The target is an archaeal NusA-like transcription elongation factor, possibly a single domain of the full protein.

Target sequence: MEEIRMMNAVQQLTRVMPKDCIIEENLVSFLIPSKLMGKAIGKKAVNIKELENSLKKRVEFVAEYEKAEDVFANALEVNYLSSKKTDSKIVLNLNSISKAKVMKNNSRMKRVKELIKRNYGAELVIK

The site combines a helical stretch carrying target S34, K35, M37, G38 and I41, a loop from G42 to A45, and a helix bearing I48, K49 and E52. A strand around F61 and the residues Y65, N74, A75, E77 and R108 complete it. The binder is a helical miniprotein of 63 residues that meets this surface mainly through its first and third helices.

Starting binder: MEKTDEELLEEAKDLVEAYAYATGRKDAQLLSDESLLRFYKAAKKEFGDDSDAIAKAYRKKIQ

Co-folded model of the target and the binder:
Amino acid sequence: MEEIRMMNAVQQLTRVMPKDCIIEENLVSFLIPSKLMGKAIGKKAVNIKELENSLKKRVEFVAEYEKAEDVFANALEVNYLSSKKTDSKIVLNLNSISKAKVMKNNSRMKRVKELIKRNYGAELVIK
Amino acid sequence: MEKTDEELLEEAKDLVEAYAYATGRKDAQLLSDESLLRFYKAAKKEFGDDSDAIAKAYRKKIQ
């Protein structure tokens, strides 16, 4: 499976095992335990740059936190006003500036929501 | 031998730039060298070698 091959490449190069990845035509996004982000990135981003050369794709790291809200907020560089959780949904309330920021990064927003769906079992919705 | 202020400042710059690169963000260093060094010394005291915690704290400071 291509996902397993991609995650093994990260492990071999950085000694960090990603939790998951999303593969696109020109980019691979990896979900990385937050405490291991520095090790995965490497000094001066040397590990991530070398990984990009090896995979022939741009590489994005998304930090894993205990709360899905924090994964989203950190990855999209926003703060949320509140969150409301149900069995299968997390509704984030963002101010207009934060909404605009998220919309500017629509592709990243979609990847992060998918990682959250896969790894937290929840559909994250922006209100 | 203790790290010099110059060595600590270089570490701080490397961390800020590496995290921006890894997450696709283009917001490089937004503090003066002096302010970044003061921030980094305090952050190292609080968080030790937890680079993600330091980077997260940096982002909150510059928001």

All structures and binding outcomes here are computed, not measured. Every swap is in the binder, and each design is compared with the working design, the best one up to that point.

Probably, A22E leaves the binder holding the target less tightly. In the starting design, A22 on the first helix rests against target I41 and makes a backbone-to-backbone hydrogen bond with target F61. With glutamate there, no reliable bound arrangement emerges. A plausible reading is that this largely nonpolar spot cannot accommodate a long, charged side chain.

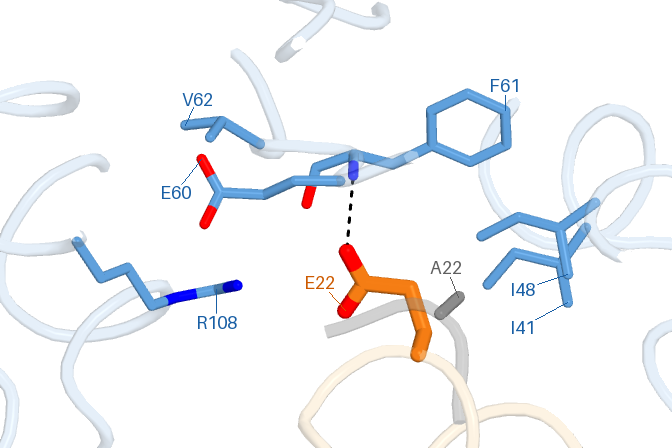
Binder swap A22E near target I41, I48 and F61, with the old side chain in gray, the new one in orange and target residues in blue. Only one of the repeated predictions is pictured each time, with dashes for its possible hydrogen bonds; the text counts only contacts that most of the models share.

The predicted effect of A18G on binding is neutral. Binder A18, on the first helix, lies against target K44 and A45, whereas glycine only grazes I41 and A45. Binder D14 gains contact with target K43 and a hydrogen bond to the K44 backbone, while hydrogen bonds to target R108 and N79 disappear. The gains and losses may cancel, and A18 stays.

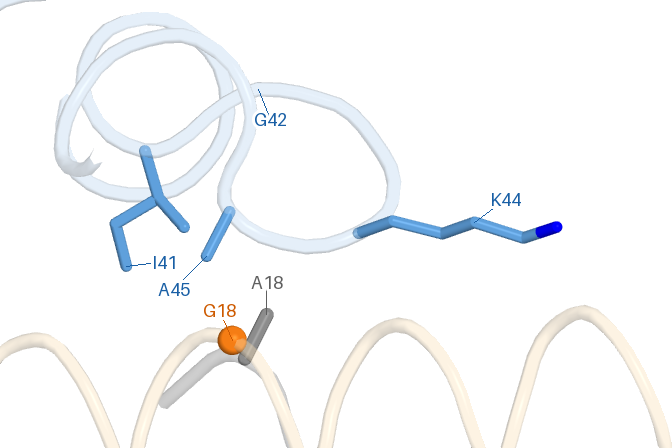
Binder swap A18G beside target I41, G42, K44 and A45.

The A22N variant, built from the working design, is predicted to be the far stronger binder. Asparagine keeps the contact with target I41, extends to I48 and F61, and hydrogen bonds to the F61 backbone. Its compact, neutral amide seems to fill the space while satisfying a polar group on the strand. Elsewhere, binder D14 gains a salt bridge to target K44, binder E17 settles against that lysine, and binder T23 hydrogen bonds to target E77, though binder G24 loses its bond to R108. A22N is carried forward.

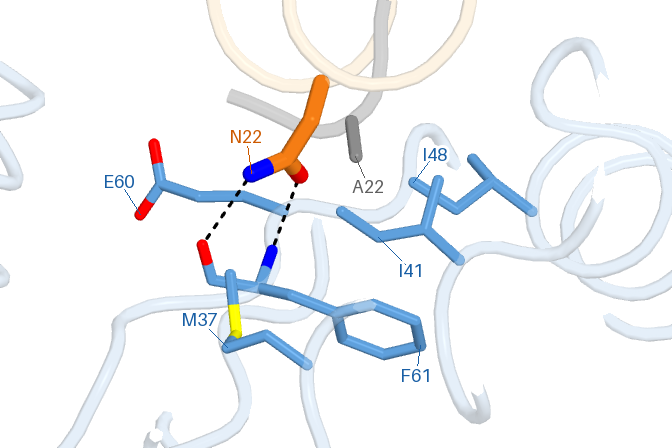
Binder swap A22N among target M37, I41, I48 and F61.

With E10D in place, predicted binding stays level. Binder E10, early in the first helix, forms a salt bridge with target K44, and the shorter aspartate makes no lasting contact. That bridge appears dispensable, perhaps because binder D14 already pairs with the same lysine. The working design keeps E10.

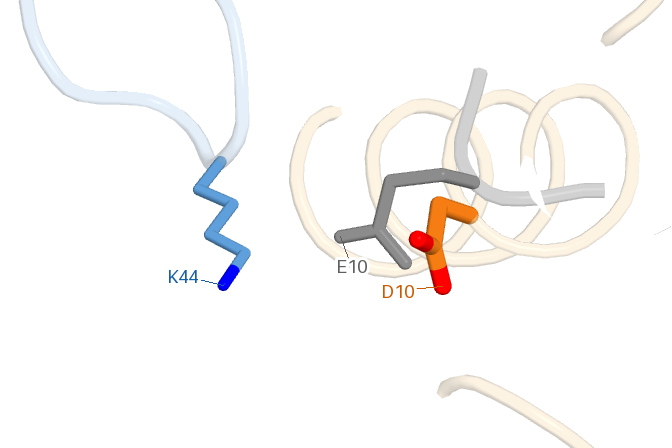
Binder swap E10D and target K44.

R59Y probably leaves the binder gripping the target less tightly. From the third helix, binder R59 hydrogen bonds to target N74 and lies along E77. Tyrosine holds neither contact, and the hydrogen bond from binder T23 to target E77 also goes. The likely cost is a looser hold on this polar patch, so the swap is dropped.

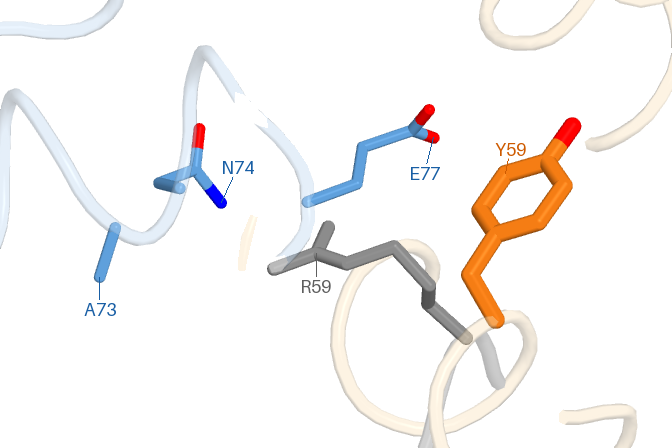
Binder swap R59Y near target A73, N74 and E77.

The computed effect of Y21V on binding is negative. Binder Y21 stretches from the first helix across target A45, I48 and K49 and hydrogen bonds to target E52. Valine reaches only A45. This face of the target seems to reward a long side chain that covers its nonpolar atoms and ends in a polar group, and Y21 is retained.

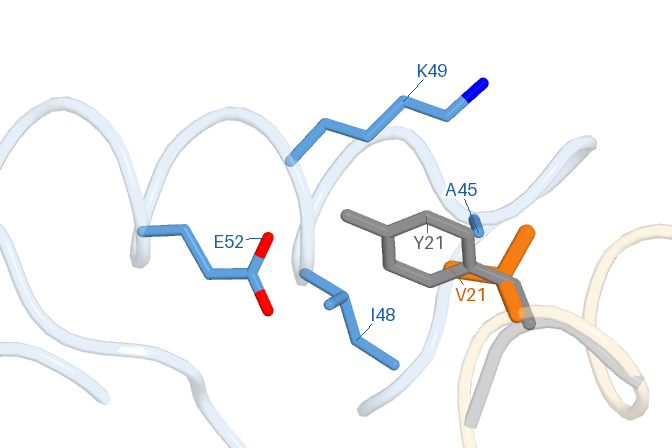
Binder swap Y21V against target A45, I48, K49 and E52.

Made from the working design, the D14V variant is expected to be the weaker binder. Valine on the first helix touches target K43 and K44, but cannot form the salt bridge that aspartate makes with K44. Binder E17 also slips off that lysine. Nonpolar contact is apparently a poor substitute for negative charge beside this basic loop, so D14 remains.

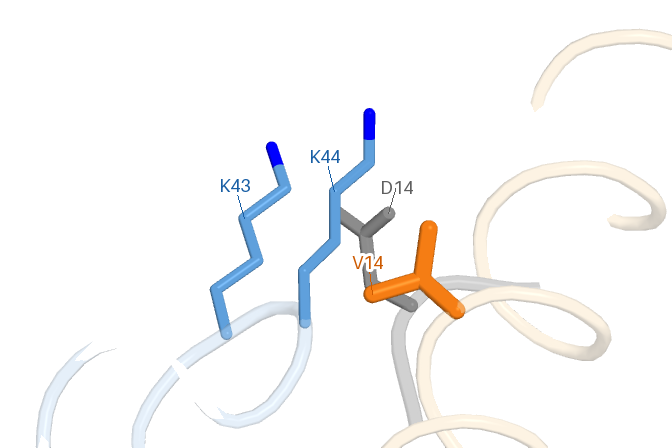
Binder swap D14V beside target K43 and K44.

With N22A+D52N in place, modelled binding falls. Alanine at binder position 22 gives up the side-chain contacts with target I48 and F61, and the interactions with K44 and E77 that arrived with N22 vanish too. On the third helix, binder N52 keeps what aspartate had: contact with target S34 and M37 and a hydrogen bond to Y65. Given the A22N result, the reversion is the likelier cause, although D52N is not tested alone. Neither swap is kept.

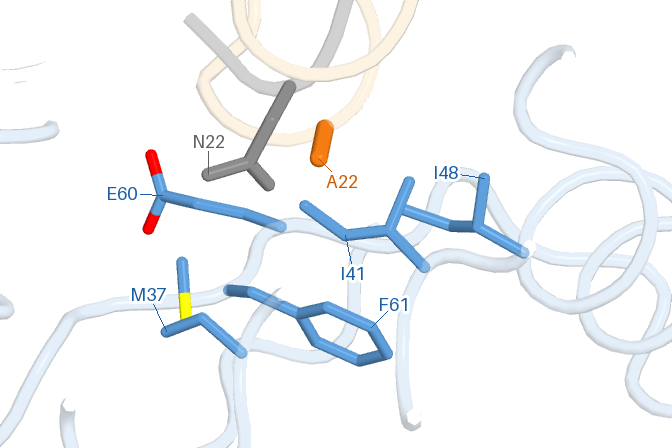
Binder swap N22A, one of the pair, among target M37, I41, I48 and F61.

In all likelihood, A18L leaves the binder attached far less tightly. Where binder A18 fits against target K44 and A45, leucine yields no dependable pose for the complex. Since glycine is tolerated, the simplest inference is that the first helix passes too close to the target loop to admit a bulky group. The swap is discarded.

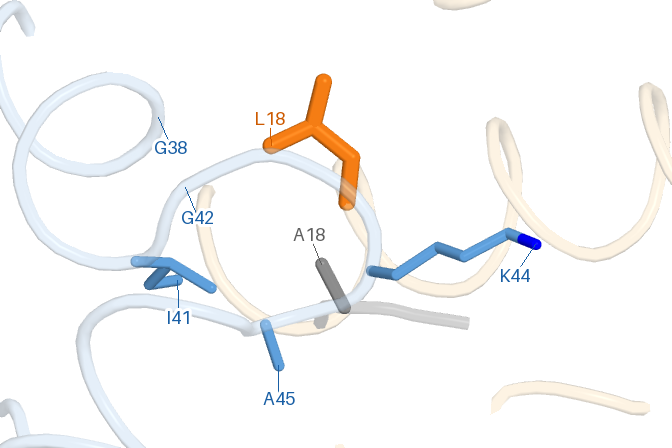
Binder swap A18L near target G38, I41, G42, K44 and A45.

The effect of E17K on predicted binding is negative. Binder E17 leans on target K44 from the first helix. Lysine makes no stable contact, and the salt bridge from binder D14 to K44 is lost as well. A positive charge is plausibly unwelcome near target K44 and K49, and the working design keeps its glutamate.

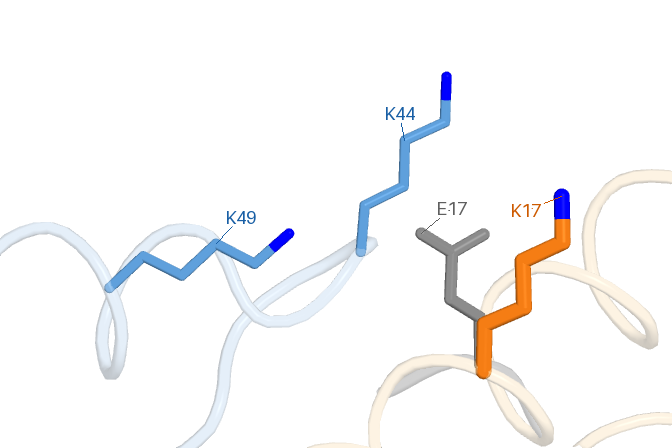
Binder swap E17K with target K44 and K49.

The T23K variant is predicted to be a stronger binder than the working design. At the end of the first helix, binder T23 touches and hydrogen bonds to target E77, while its backbone bonds to R108. Lysine keeps the E77 contact and the R108 bond, but trades the hydrogen bond to E77 for one to the target N74 backbone. Binder R59 meanwhile releases N74. Greater reach and a positive charge near E77 may explain the gain, though no salt bridge from the lysine appears. T23K joins the working design.

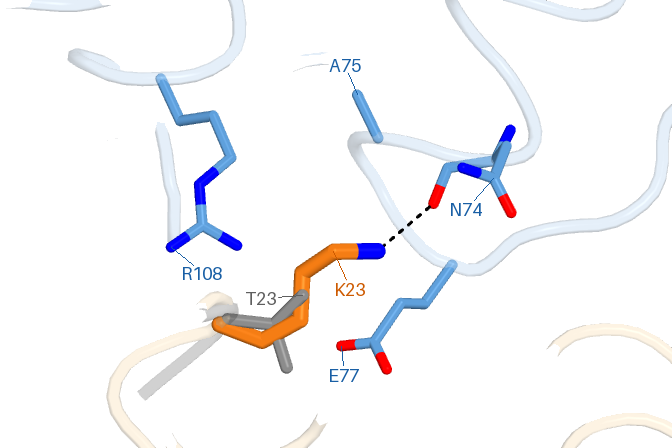
Binder swap T23K among target N74, A75, E77 and R108.

With K23Y+R59N in place, binding is expected to fall. Binder Y23 hydrogen bonds to target N74, touches A75 and E77, and preserves the backbone bond to R108. Binder N59 only skims E77, which arginine had lain against. Together the swaps remove positive charge around this acidic residue, a possible reason for the decline, but the pair alone cannot show which matters. Both are set aside.

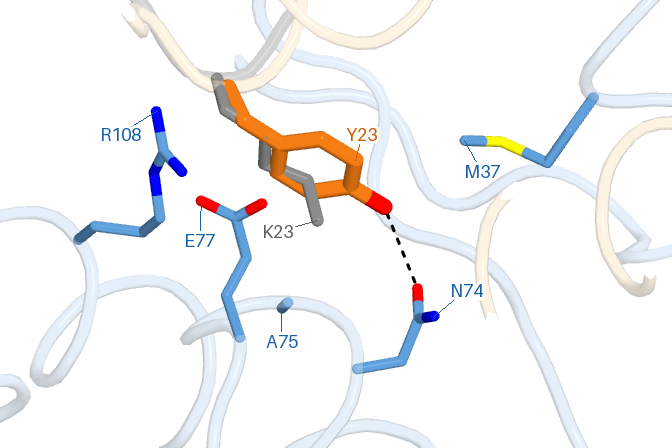
Binder swap K23Y, one of the pair, near target N74, A75, E77 and R108.

Y19E probably leaves the binder holding on about as tightly. Binder Y19, on the first helix, covers target M37 and I41 and hydrogen bonds to the G38 backbone. Glutamate loses these contacts and sits near the like charge of target E77, while binder K23 exchanges its N74 bond for contact with target A75. The contacts do not explain why this costs so little. Y19 stays.

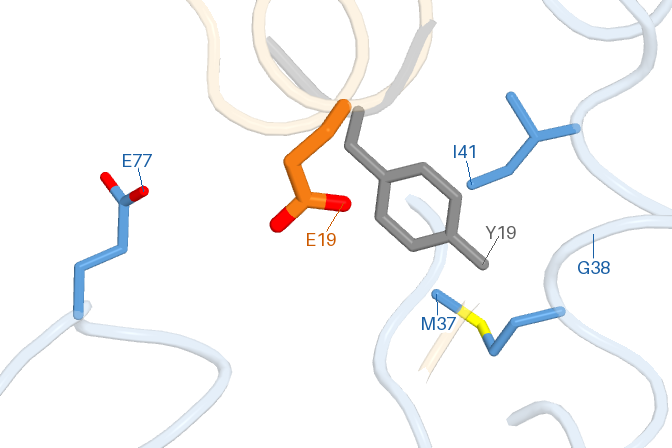
Binder swap Y19E with target M37, G38, I41 and E77.

The modelled effect of N22I on binding is strongly negative. Isoleucine still meets target I41 and I48, but loses both the contact with F61 and the hydrogen bond to its backbone. Binder Y19 also loses its bond to target G38. Nonpolar bulk is evidently not enough, and the branched side chain may keep the binder away from the strand. N22 is retained.

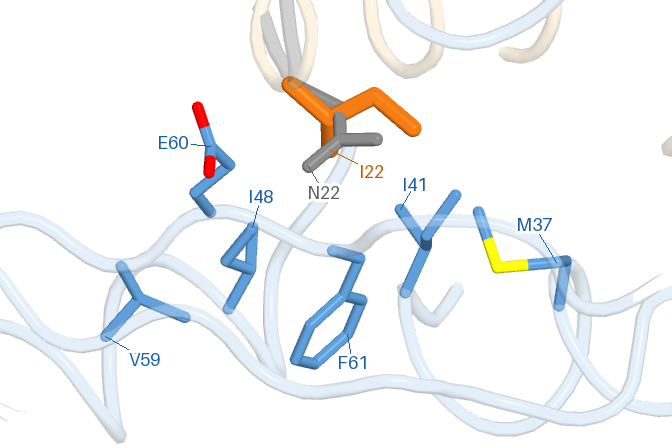
Binder swap N22I among target I41, I48, V59 and F61.

Built from the working design, the D50E variant comes out as the weaker binder in the prediction. In the loop before the binder's third helix, either acid forms a salt bridge with target K35. Binder K56 loses contact with target Y65, but that also happens with the neutral E10D, so the contacts give no clear explanation. D50 remains.

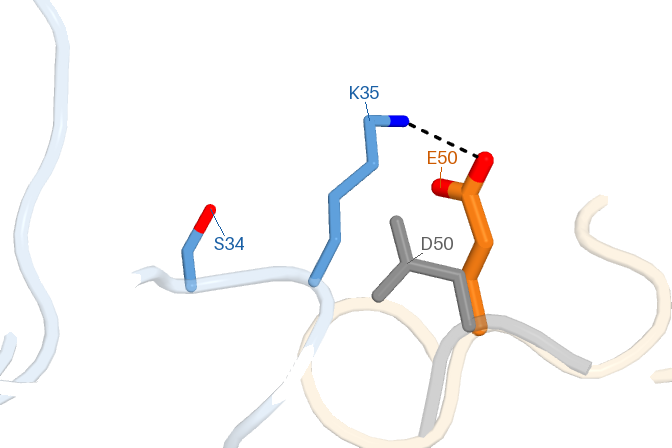
Binder swap D50E beside target S34 and K35.

With R59N alone in place, computed binding stays level. Asparagine scarcely reaches target E77, and binder E17 loses its contact with K44. This points to K23Y as the likelier liability in the earlier pair. The contrast with R59Y may reflect tyrosine's bulk, or the fact that binder K23 now holds target N74 in the arginine's stead. The working design keeps R59.

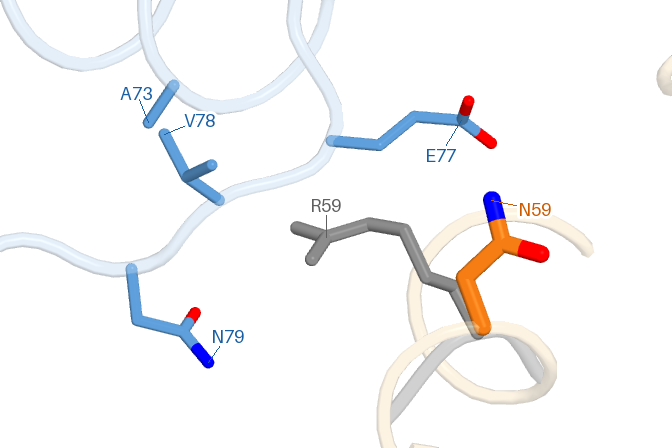
Binder swap R59N near target A73, E77 and N79.

Most likely, D52M leaves the binder bound just as tightly. Binder D52 touches target S34 and M37 and hydrogen bonds to Y65. Methionine keeps M37 and adds target A63, giving up the rest. Nonpolar contact seems able to stand in for the polar interaction here, but with no gain the swap is not adopted.

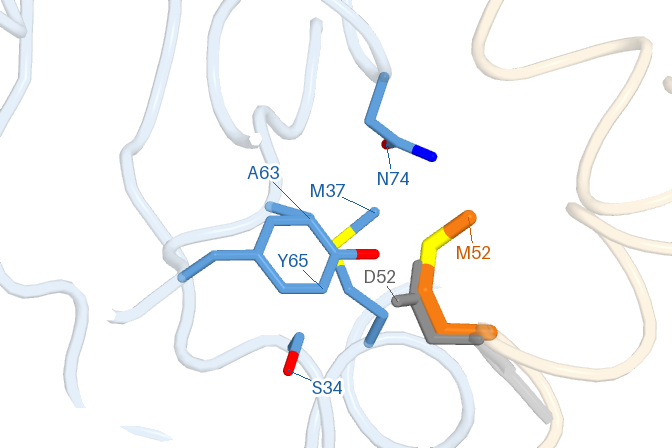
Binder swap D52M among target S34, M37, A63 and Y65.

The predicted effect of D52G on binding is negative. Glycine retains none of the aspartate's contacts. Along the same helix, binder K56 leaves target Y65 and N74, and binder R59 leaves E77. Set beside D52M, this suggests that the position needs a side chain to seat the third helix, which glycine may also make more flexible. D52 stays.

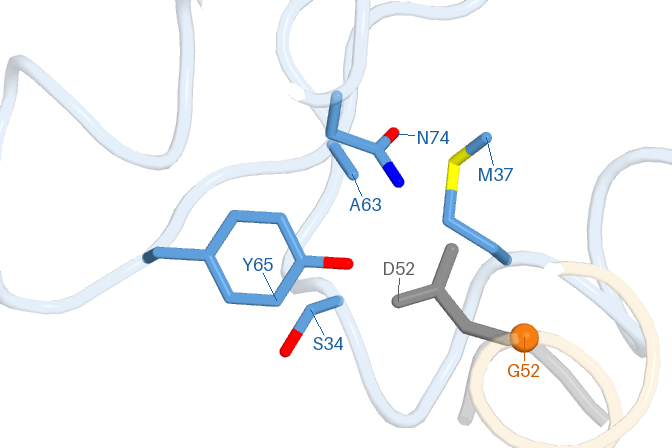
Binder swap D52G with target S34, M37, Y65 and N74.

The A18G+Y19F variant is predicted to be a stronger binder than the working design. Binder G18 lightly brushes target I41, G42, K44 and A45. Binder F19, lacking tyrosine's hydroxyl, loses the hydrogen bond to target G38 but lies across M37, G38 and I41. Binder D14 gains a backbone-to-backbone hydrogen bond with target K44, and binder E17 gains a salt bridge to it. Trimming both side chains may let the helix settle closer. A18G was neutral in an earlier background and Y19F is never tested alone, so the credit belongs to the pair, and both are kept.

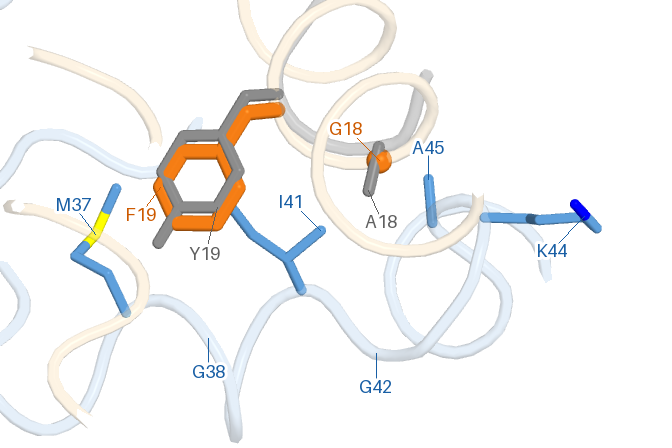
Binder swaps A18G+Y19F beside target M37, G38, I41, G42, K44 and A45.

The best design overall is therefore A18G+Y19F+A22N+T23K. It is predicted to bind far better than the starting design, and its modelled interface is a confident one.

Final binder: MEKTDEELLEEAKDLVEGFAYNKGRKDAQLLSDESLLRFYKAAKKEFGDDSDAIAKAYRKKIQ

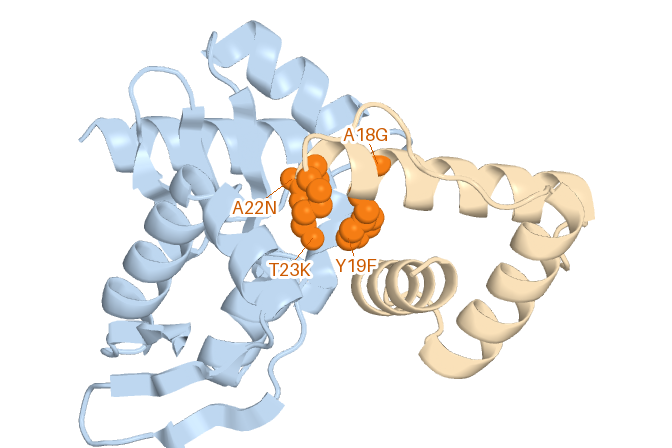
The final complex, with the target in pale blue, the binder in pale orange and the side chains that differ from the start as orange spheres.

The predictions favor an interface carried by the binder's first helix. Position 22 does best with asparagine, which fits against target I41 and I48 while bonding to the F61 backbone. Position 21 favors tyrosine spanning target A45 to E52, and position 23 favors lysine reaching target N74 and E77. Position 18 should stay very small, with glycine doing best alongside phenylalanine at 19, an otherwise tolerant position. Acids at binder positions 14 and 17 suit target K44, while position 10 matters less.

Away from that helix, the predictions favor aspartate at binder position 50, facing target K35, and a side chain at 52 that reaches target M37, whether aspartate or methionine. Binder position 59 accepts arginine or, with K23 present, asparagine. They disfavor bulk at binder position 18 and isoleucine at 22 most strongly. Also to be avoided are glutamate at 22 or 50, valine at 14 or 21, lysine at 17, glycine at 52 and tyrosine at 59.